# Designing a minibinder for an archaeal exosome protein

The target is an exosome protein from Archaea.

Target sequence: MMSSRVTPARMTLRAIVHATEDIEKVKKAIENVLGEKIELKTVRTKGYFGNEITILSGEVSKKKAIINLLTKIFSEKTNYEFLLSTLDDRIDEKLRLYIRLDKQEAYRGEMIVTEGDDVISLVISFNVYPKKKEILMKWLKELKKPHS

Starting minibinder: GKPNYSPGEIDDLAFEFLELLAERKKGSEEKLEKLKEELKKIFEKHKDKLNPYDIELVRAVFNS

Folding the sequences together gives this model.
């Protein structure tokens, strides 16, 4: 449709690695989500109880990679139903989309959208024309599993 | 019914604060305070809907 356009612009992902966790397993979980290795920033800090935590973060700016990831997430029936029922709450005024994936399931190669307590957090920004939330929501609802 | 949701902005702001704090760059104090203030406003607005992950993350920020 030439009257409206949506393109992903950037994705940031973040995960917490608790002191008792193997950081390499959390990196593997992120790698499974992306389908590739990316450079991850590592920041060590202290949690609420003074325990050490590590924050892993990465950035993806390649539009095709972001579209492939979104399509994969939205093409799973349970994810799709959950995301659609909550989609309005996941998009902010700057037209950024927030998705949380189960960290342990990601390590096992499964992309499961969740609101649990142990997640990989995704924030995706979009260029949207006209700049309206409903245009972005329609585009997301129409994402389909790619033909293989 | 629908499950309760934490606004995704809470995670984003909390992570940004903690990352900036860990870097300890000179002159970042004003930005740290703005992030904490913004996070506090969003937290107070939505505190009845926060999941435990976000509560723990927010508490790490406020304890800093």
């Amino acid at each position: 449709m030439m009257s409206s356009r949506v393109t992903p612009a950037r994705m940031t992902l973040r995960a917490i690695v608790h002191a008792t966790e193997d950081i390499e397993k959390v990196k593997k979980a992120i790698e499974n989500v992306l389908g590739e290795k990316i450079e991850l920033k590592t920041v060590r800090t202290k949690g609420y109880f003074g325990n050490e935590i590590t924050i892993l973060s990465g950035e993806v700016s390649k539009k095709k990679a972001i579209i492939n990831l979104l399509t994969k997430i939205f093409s799973e029936k349970t994810n799709y139903e959950f995301l659609l029922s909550t989609l309005d709450d996941r998009i902010d005024e700057k037209l950024r989309l927030y998705i949380r994936l189960d960290k342990q399931e990601a390590y096992r190669g499964e992309m499961i959208v969740t609101e649990g307590d142990d997640v990989i957090s995704l924030v995706i920004s979009f260029n949207v024309y006209p700049k309206k939330k409903e245009i972005l929501m329609k585009w997301l609802k129409e994402l389909k599993k790619p033909h293989s | 019914g629908k499950p309760n949701y934490s606004p995704g902005e809470i995670d984003d702001l909390a992570f940004e604060f903690l990352e900036l704090l860990a870097e300890r760059k000179k002159g970042s104090e004003e930005k740290l305070e703005k992030l904490k203030e913004e996070l506090k406003k969003i937290f107070e607005k939505h505190k009845d809907k926060l999941n435990p992950y976000d509560i723990e993350l927010v508490r790490a920020v406020f304890n800093s």

Every structure and outcome here is a computed prediction, untested by experiment.

## The two helices against the target's sheet

Round 1 is D12->N/Y53->E. In the binder's first helix, D12 forms salt bridges with target R14 and R96; in its third, Y53 lies against target I16, D117 and V119. The way I read the prediction, the pair is a gain for binding, and it becomes the parent.

N12 hydrogen-bonds to target R14 and packs against Y98 and V123. E53 hydrogen-bonds to target H18 and the backbone of D118. These bonds may outweigh the cost of putting an acid near target D117 and D118, though either substitution could be responsible.

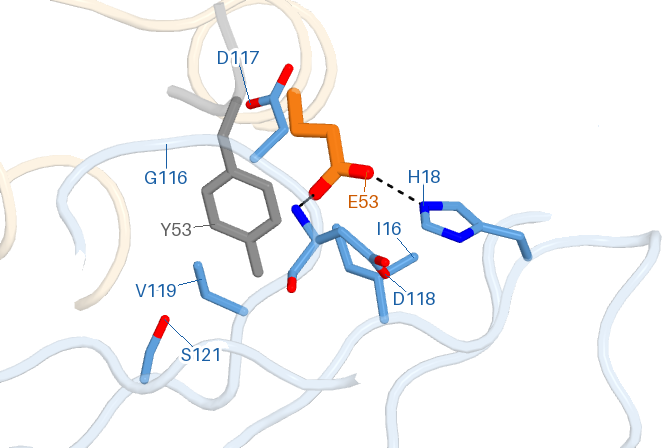
Y53->E near target H18, D117 and D118, with the old side chain gray, the new one orange and target residues blue. Dashes in these pictures mark polar contacts in a single prediction; the text goes by what most predictions agree on, which may be fewer bonds.

Round 2 tries E9->K/F15->L/L18->I, all in the first helix. E9 sits near the target's acidic D92 and touches Y98, F15 covers target R14, I16 and I55, and L18 meets I55. What this does, basically, is sharply reduce predicted binding.

K9 pairs with target E93 but approaches the positive R96. L15 keeps the same neighbors, and I18 adds target T45. Leucine may cover the sheet less fully than a ring, but the contacts single out no cause.

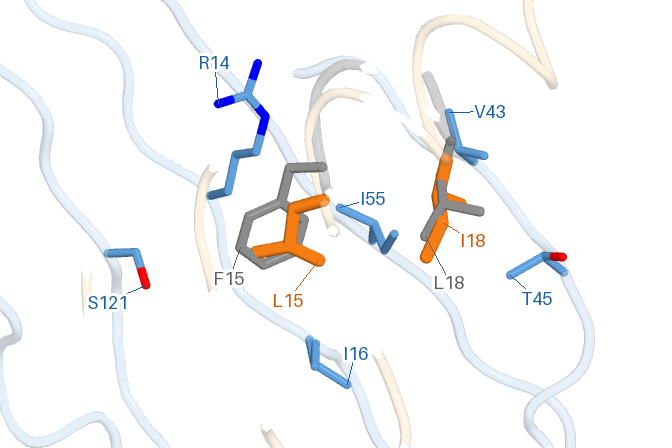
F15->L and L18->I beside target R14, I16, T45 and I55.

Round 3 is S6->T/G8->A/E53->Y. S6 hydrogen-bonds to the backbone of target D89, G8 grazes target Y98 and R100, and E53 holds its new hydrogen bonds. Judged against the parent, this variant's predicted hold on the target is far looser.

T6 has no lasting contact, A8 touches target Y98, and Y53 returns to its original packing. Losing polar anchors in two places is a plausible explanation.

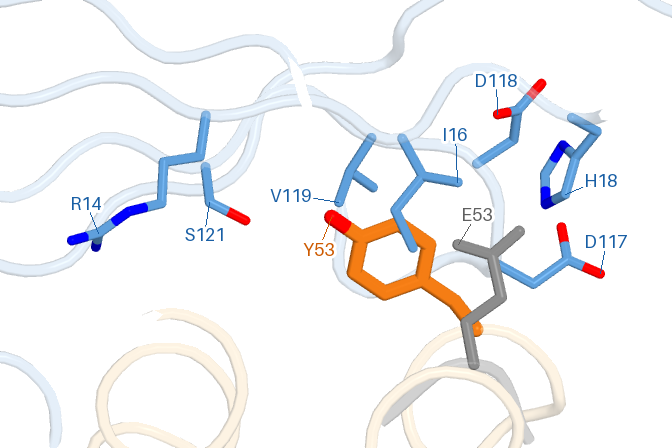
E53->Y near target I16, H18, D117 and V119.

Round 4 brings S6->F/F15->S/L21->F. S6 rests on target D89, R90 and Y98, F15 lies on the sheet, and L21 has no steady partner. In this variant, modelled recognition of the target is much poorer.

F6 only brushes target E115, S15 hardly reaches target R14 and I55, and F21 finds nothing. Serine probably leaves the hydrophobic patch underfilled, while the bonds to D89 also disappear.

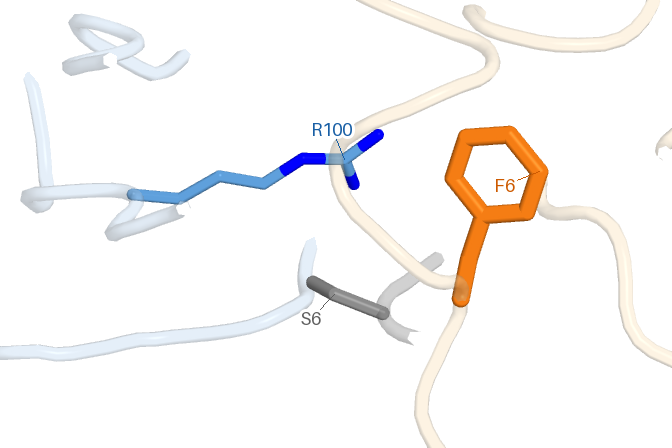
S6->F with target R100, the old binder laid onto the new pose.

Round 5 tests E9->A/E19->W/R59->I. E9 touches target Y98, E19 forms a salt bridge with target R14 and a hydrogen bond with S57, and R59 leans on target Y48. Modeling suggests that the binder loses a great deal of affinity.

A9 and I59 keep their packing partners. W19 spreads over target K41, T42, V43 and S57, and binder E23 loses its salt bridge to K41. Extra bulk seems a poor replacement for an acid on this basic stretch.

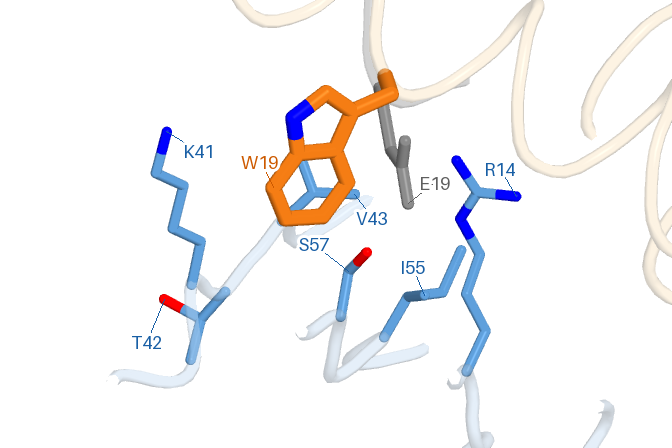
E19->W among target R14, K41, V43 and S57.

## The loops and the edges of the site

Round 6 is E19->K/A22->K/N51->P. E19 pairs with target R14, and A22 skims target V43. N51, in the loop before the third helix, hydrogen-bonds to the backbone of target E115 and G116. As I see it, the prediction is a large loss for binding.

K19 faces the like-charged target K41, although K22 reaches the backbone of target R44. P51 still touches the target loop but cannot donate hydrogen bonds. Both repulsion and missing bonds could contribute.

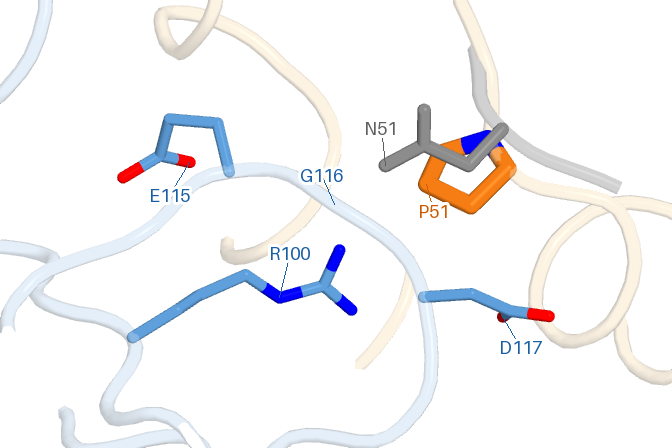
N51->P beside target E115, G116 and D117.

Round 7 pairs N51->Q/A60->K. N51 grips that same target loop, and A60 in the third helix just reaches target K46. The predicted effect, basically, is to cut binding steeply.

The model cannot place this binder with confidence, so its contacts are unknown. Glutamine may be too long for the loop, or lysine unwelcome beside K46, but both are guesses.

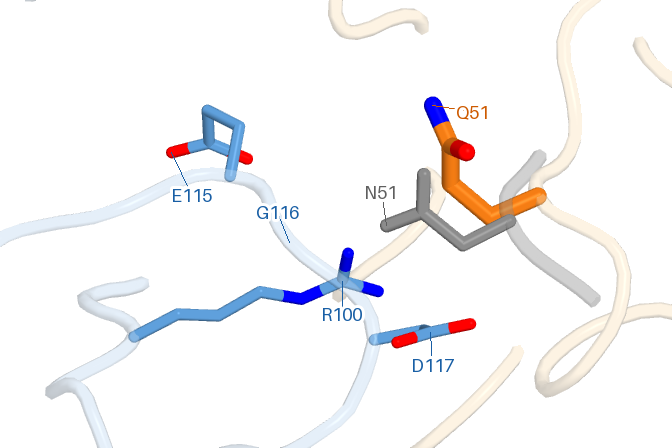
N51->Q with target R100, E115, G116 and D117.

Round 8 is N4->G/E9->Q/E16->K. N4, in the N-terminal loop, has no steady contact, E9 lies by target D92 and Y98, and E16 grazes target R14 and R96. Against the parent, the computed hold is looser.

G4 and binder Y5 make backbone hydrogen bonds with target I91 and D89, and Q9 stays on Y98. K16, however, brings positive charge near target R96, which may cancel the benefit of those bonds.

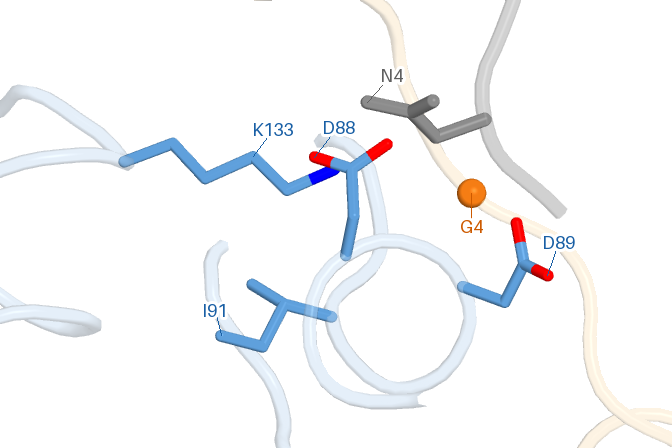
N4->G near target D89, I91 and K133.

Round 9 tries A22->S/N51->T/N63->S. A22 and N63 lightly touch target V43 and Y48, respectively, while N51 bonds to the backbone of target E115 and G116. Here predicted recognition is better, and the variant becomes the parent.

S22 still skims V43, and S63 settles against Y48. T51 hydrogen-bonds to target D117, and nearby E53 gains a bond to the backbone of target V119. A short polar residue at 51 may seat this region well, though its share of the gain is not isolated.

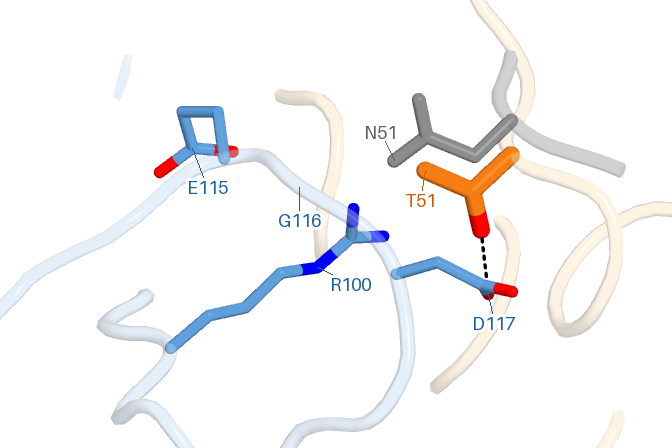
N51->T beside target E115, G116 and D117.

## Around target R100 and Y98

Round 10 is P3->E/D11->S/P52->K. P3 has no steady partner, D11 in the first helix forms a salt bridge with target R100 and a hydrogen bond with S121, and P52 rests on target D117. Modeling suggests that the binder gains affinity, so this is the new parent.

E3 remains free, S11 hydrogen-bonds to R100, and the backbone of K52 bonds to D117, using an amide hydrogen that proline lacks. Binder K2 also pairs with target E93. Giving up the salt bridge may be affordable because binder D54 still makes one with R100.

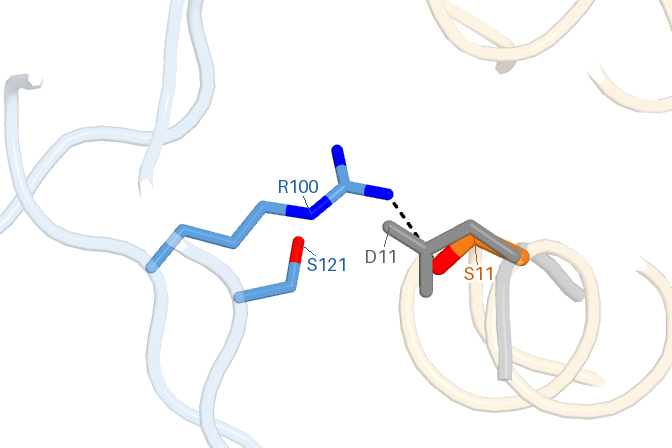
D11->S beside target R100 and S121.

Round 11 tests G8->W/E9->N at the start of the first helix. G8 is scarcely in contact with target Y98 and R100, and E9 packs against target D92 and Y98. My reading is a major predicted loss for binding.

W8 touches target D89, R90, Y98, R100 and E115, and N9 hydrogen-bonds to Y98. Yet binder P7 loses its backbone bond to R100, F15 leaves target I16, and K2 loses its salt bridge. The large ring may be levering the helix out of place.

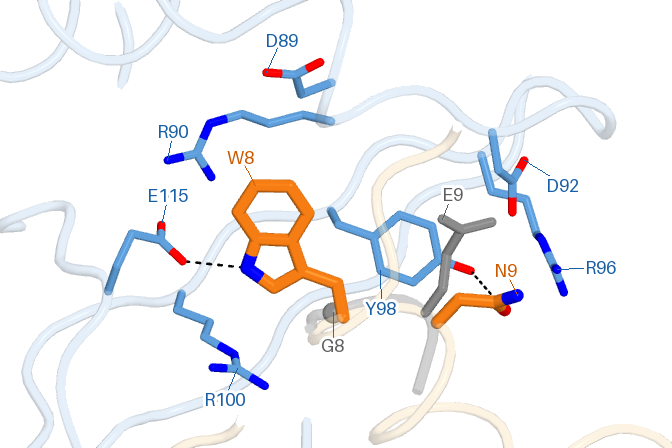
G8->W and E9->N among target D92, Y98, R100 and E115.

## The hydrophobic patch and its polar rim

Round 12 is K2->N/F15->L/E56->T. K2 pairs with target E93, F15 covers target R14, I16 and I55, and E56 in the third helix hydrogen-bonds to target N51 and touches target I53. What these do in the model is greatly reduce binding.

N2 keeps contact without the salt bridge, L15 misses I16, and T56 barely reaches I53. All three side chains are smaller, and each probably gives up something useful.

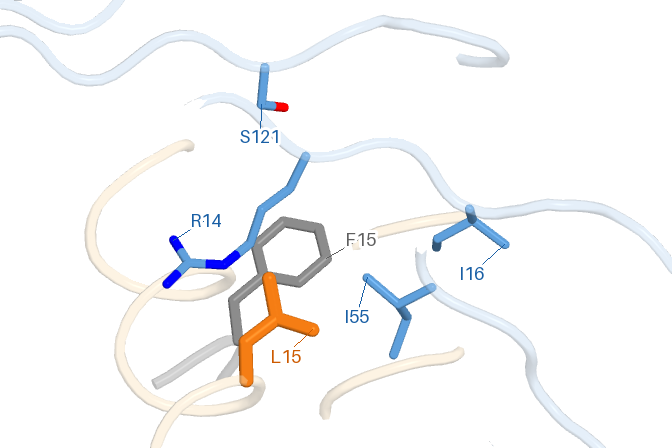
F15->L over target R14, I16 and I55.

Round 13 combines N12->W/D54->Q. N12 hydrogen-bonds to target R14 and packs against Y98 and V123, while D54 forms the salt bridge with target R100. The predicted hold is looser than the parent's.

W12 extends its packing to target T12, L13 and S121 but drops the hydrogen bond. Q54 only grazes R100, and binder P7 and S11 lose their bonds to it too. The added surface apparently cannot make up for this unravelled network.

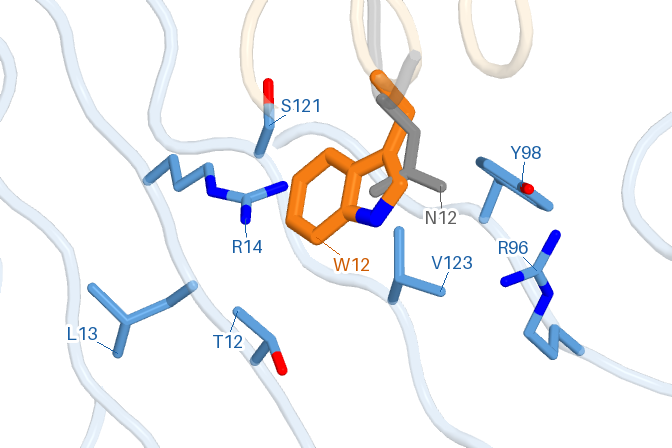
N12->W among target R14, Y98, S121 and V123.

Round 14 is E9->D/E16->D/E23->A, along the first helix. E9 packs against target D92 and Y98, E16 brushes target R14 and R96, and E23 brushes target K41. Computed recognition of the target is far poorer.

D9 hydrogen-bonds to Y98, D16 forms a salt bridge with R14, and A23 touches nothing. Elsewhere, binder K2, F15 and E56 each lose an interaction. The new contacts do not explain so large a drop, although aspartate generally favors helices less than glutamate does.

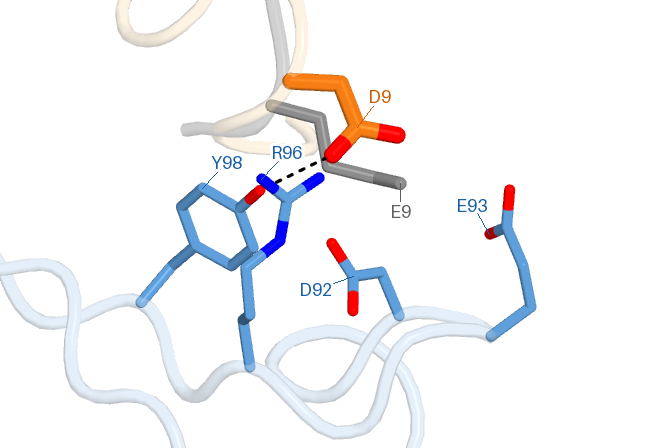
E9->D near target D92, E93, R96 and Y98.

Round 15 tries G8->S/E33->K/S64->Q. G8 skims target Y98 and R100, while E33 in the second helix and S64 at the C-terminus have no regular partners. Modeling suggests that the binder retains about the same affinity, and the parent stays.

S8 packs against Y98 and hydrogen-bonds to R100, Q64 bonds to target T45, and K33 stays clear. Binder E9 loses its packing on target D92, so small gains and losses may balance.

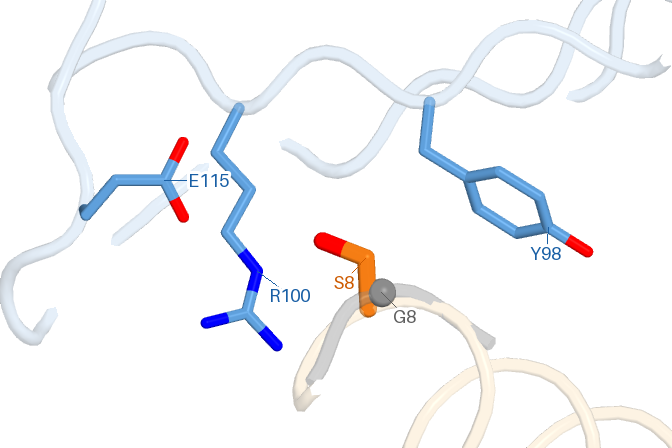
G8->S beside target Y98, R100 and E115.

Round 16 is F15->L/E19->R/L57->E. F15 and the third helix's L57 share target I16 and I55, and E19 binds target R14 and S57. The way I see it, this is a heavy predicted loss for binding.

L15 leaves both isoleucines, and R19 sits near the positive target K41. E57 forms a salt bridge with R14, as do binder E53 and D54, while P7 and S11 let go of target R100. The binder appears to shift, trading hydrophobic packing for acids crowded around one arginine.

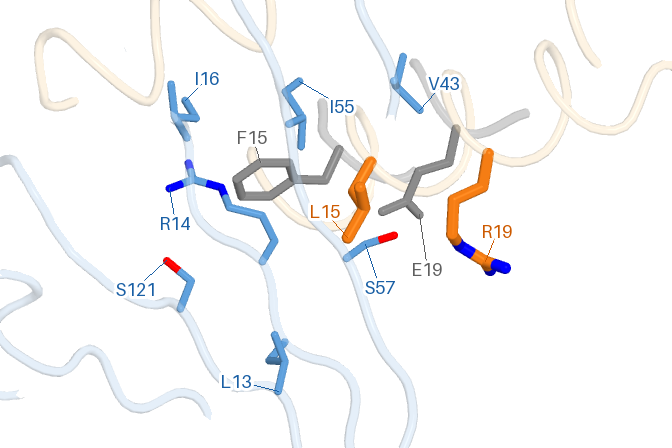
F15->L and E19->R near target R14, I16, I55 and S57.

## The start of the first helix

Round 17 tests S6->T/G8->S. In this parent, S6 only brushes target D89, and G8 brushes target Y98 and R100. What the pair does, basically, is leave predicted binding as it was, so the parent is kept.

T6 behaves like the serine, and S8 again bonds to R100, while binder E9 and E56 each lose a contact. Tolerance of threonine here hints that round 3 suffered more from its other substitutions, though the parent has changed since.

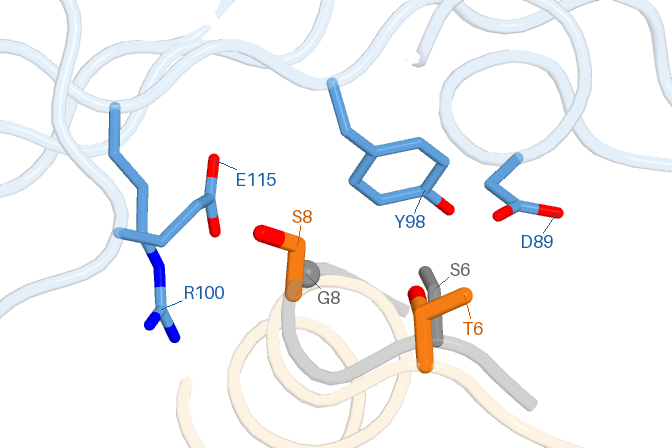
G8->S and S6->T near target D89, Y98 and R100.

## What this target wants

The best design comes from round 10 and carries P3->E/D11->S/D12->N/A22->S/N51->T/P52->K/Y53->E/N63->S. It is predicted to bind far better than the starting design, with a confidently modelled interface.

Final minibinder: GKENYSPGEISNLAFEFLELLSERKKGSEEKLEKLKEELKKIFEKHKDKLTKEDIELVRAVFSS

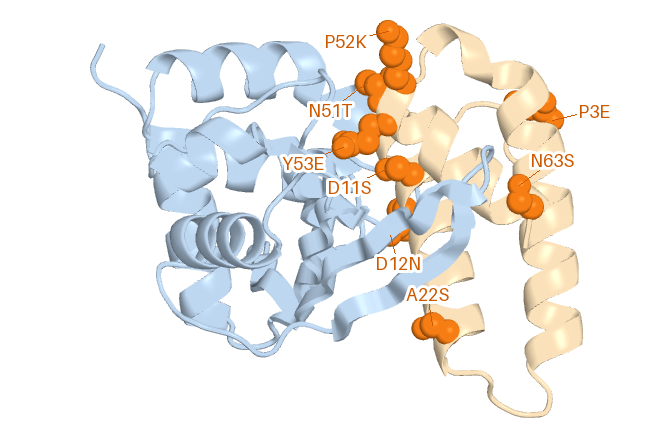
The final complex, with the target pale blue, the binder pale orange and side chains that differ from the start as orange spheres.

Because substitutions came in groups, the preferences at single positions are inferences. The predictions favor a hydrophobic center, with an aromatic F15 and aliphatic L18 and L57 covering the patch formed by target I16 and I55. Around it, they favor binder N12 and an acidic E19 at target R14, and a small polar S11 and acidic D54 at target R100. At the target's E115 to V119 stretch, they favor a short polar T51, a free backbone amide at 52, and E53 reaching both the backbone and target H18. Binder K2 and E56 add polar contacts at the edges.

The predictions argue against shrinking F15, placing positive charge at binder positions 16 or 19, and putting tryptophan at 8, 12 or 19, however much surface it touches. They also favor leaving binder E9 alone despite its acidic neighbors, since every variant that replaces it fares worse.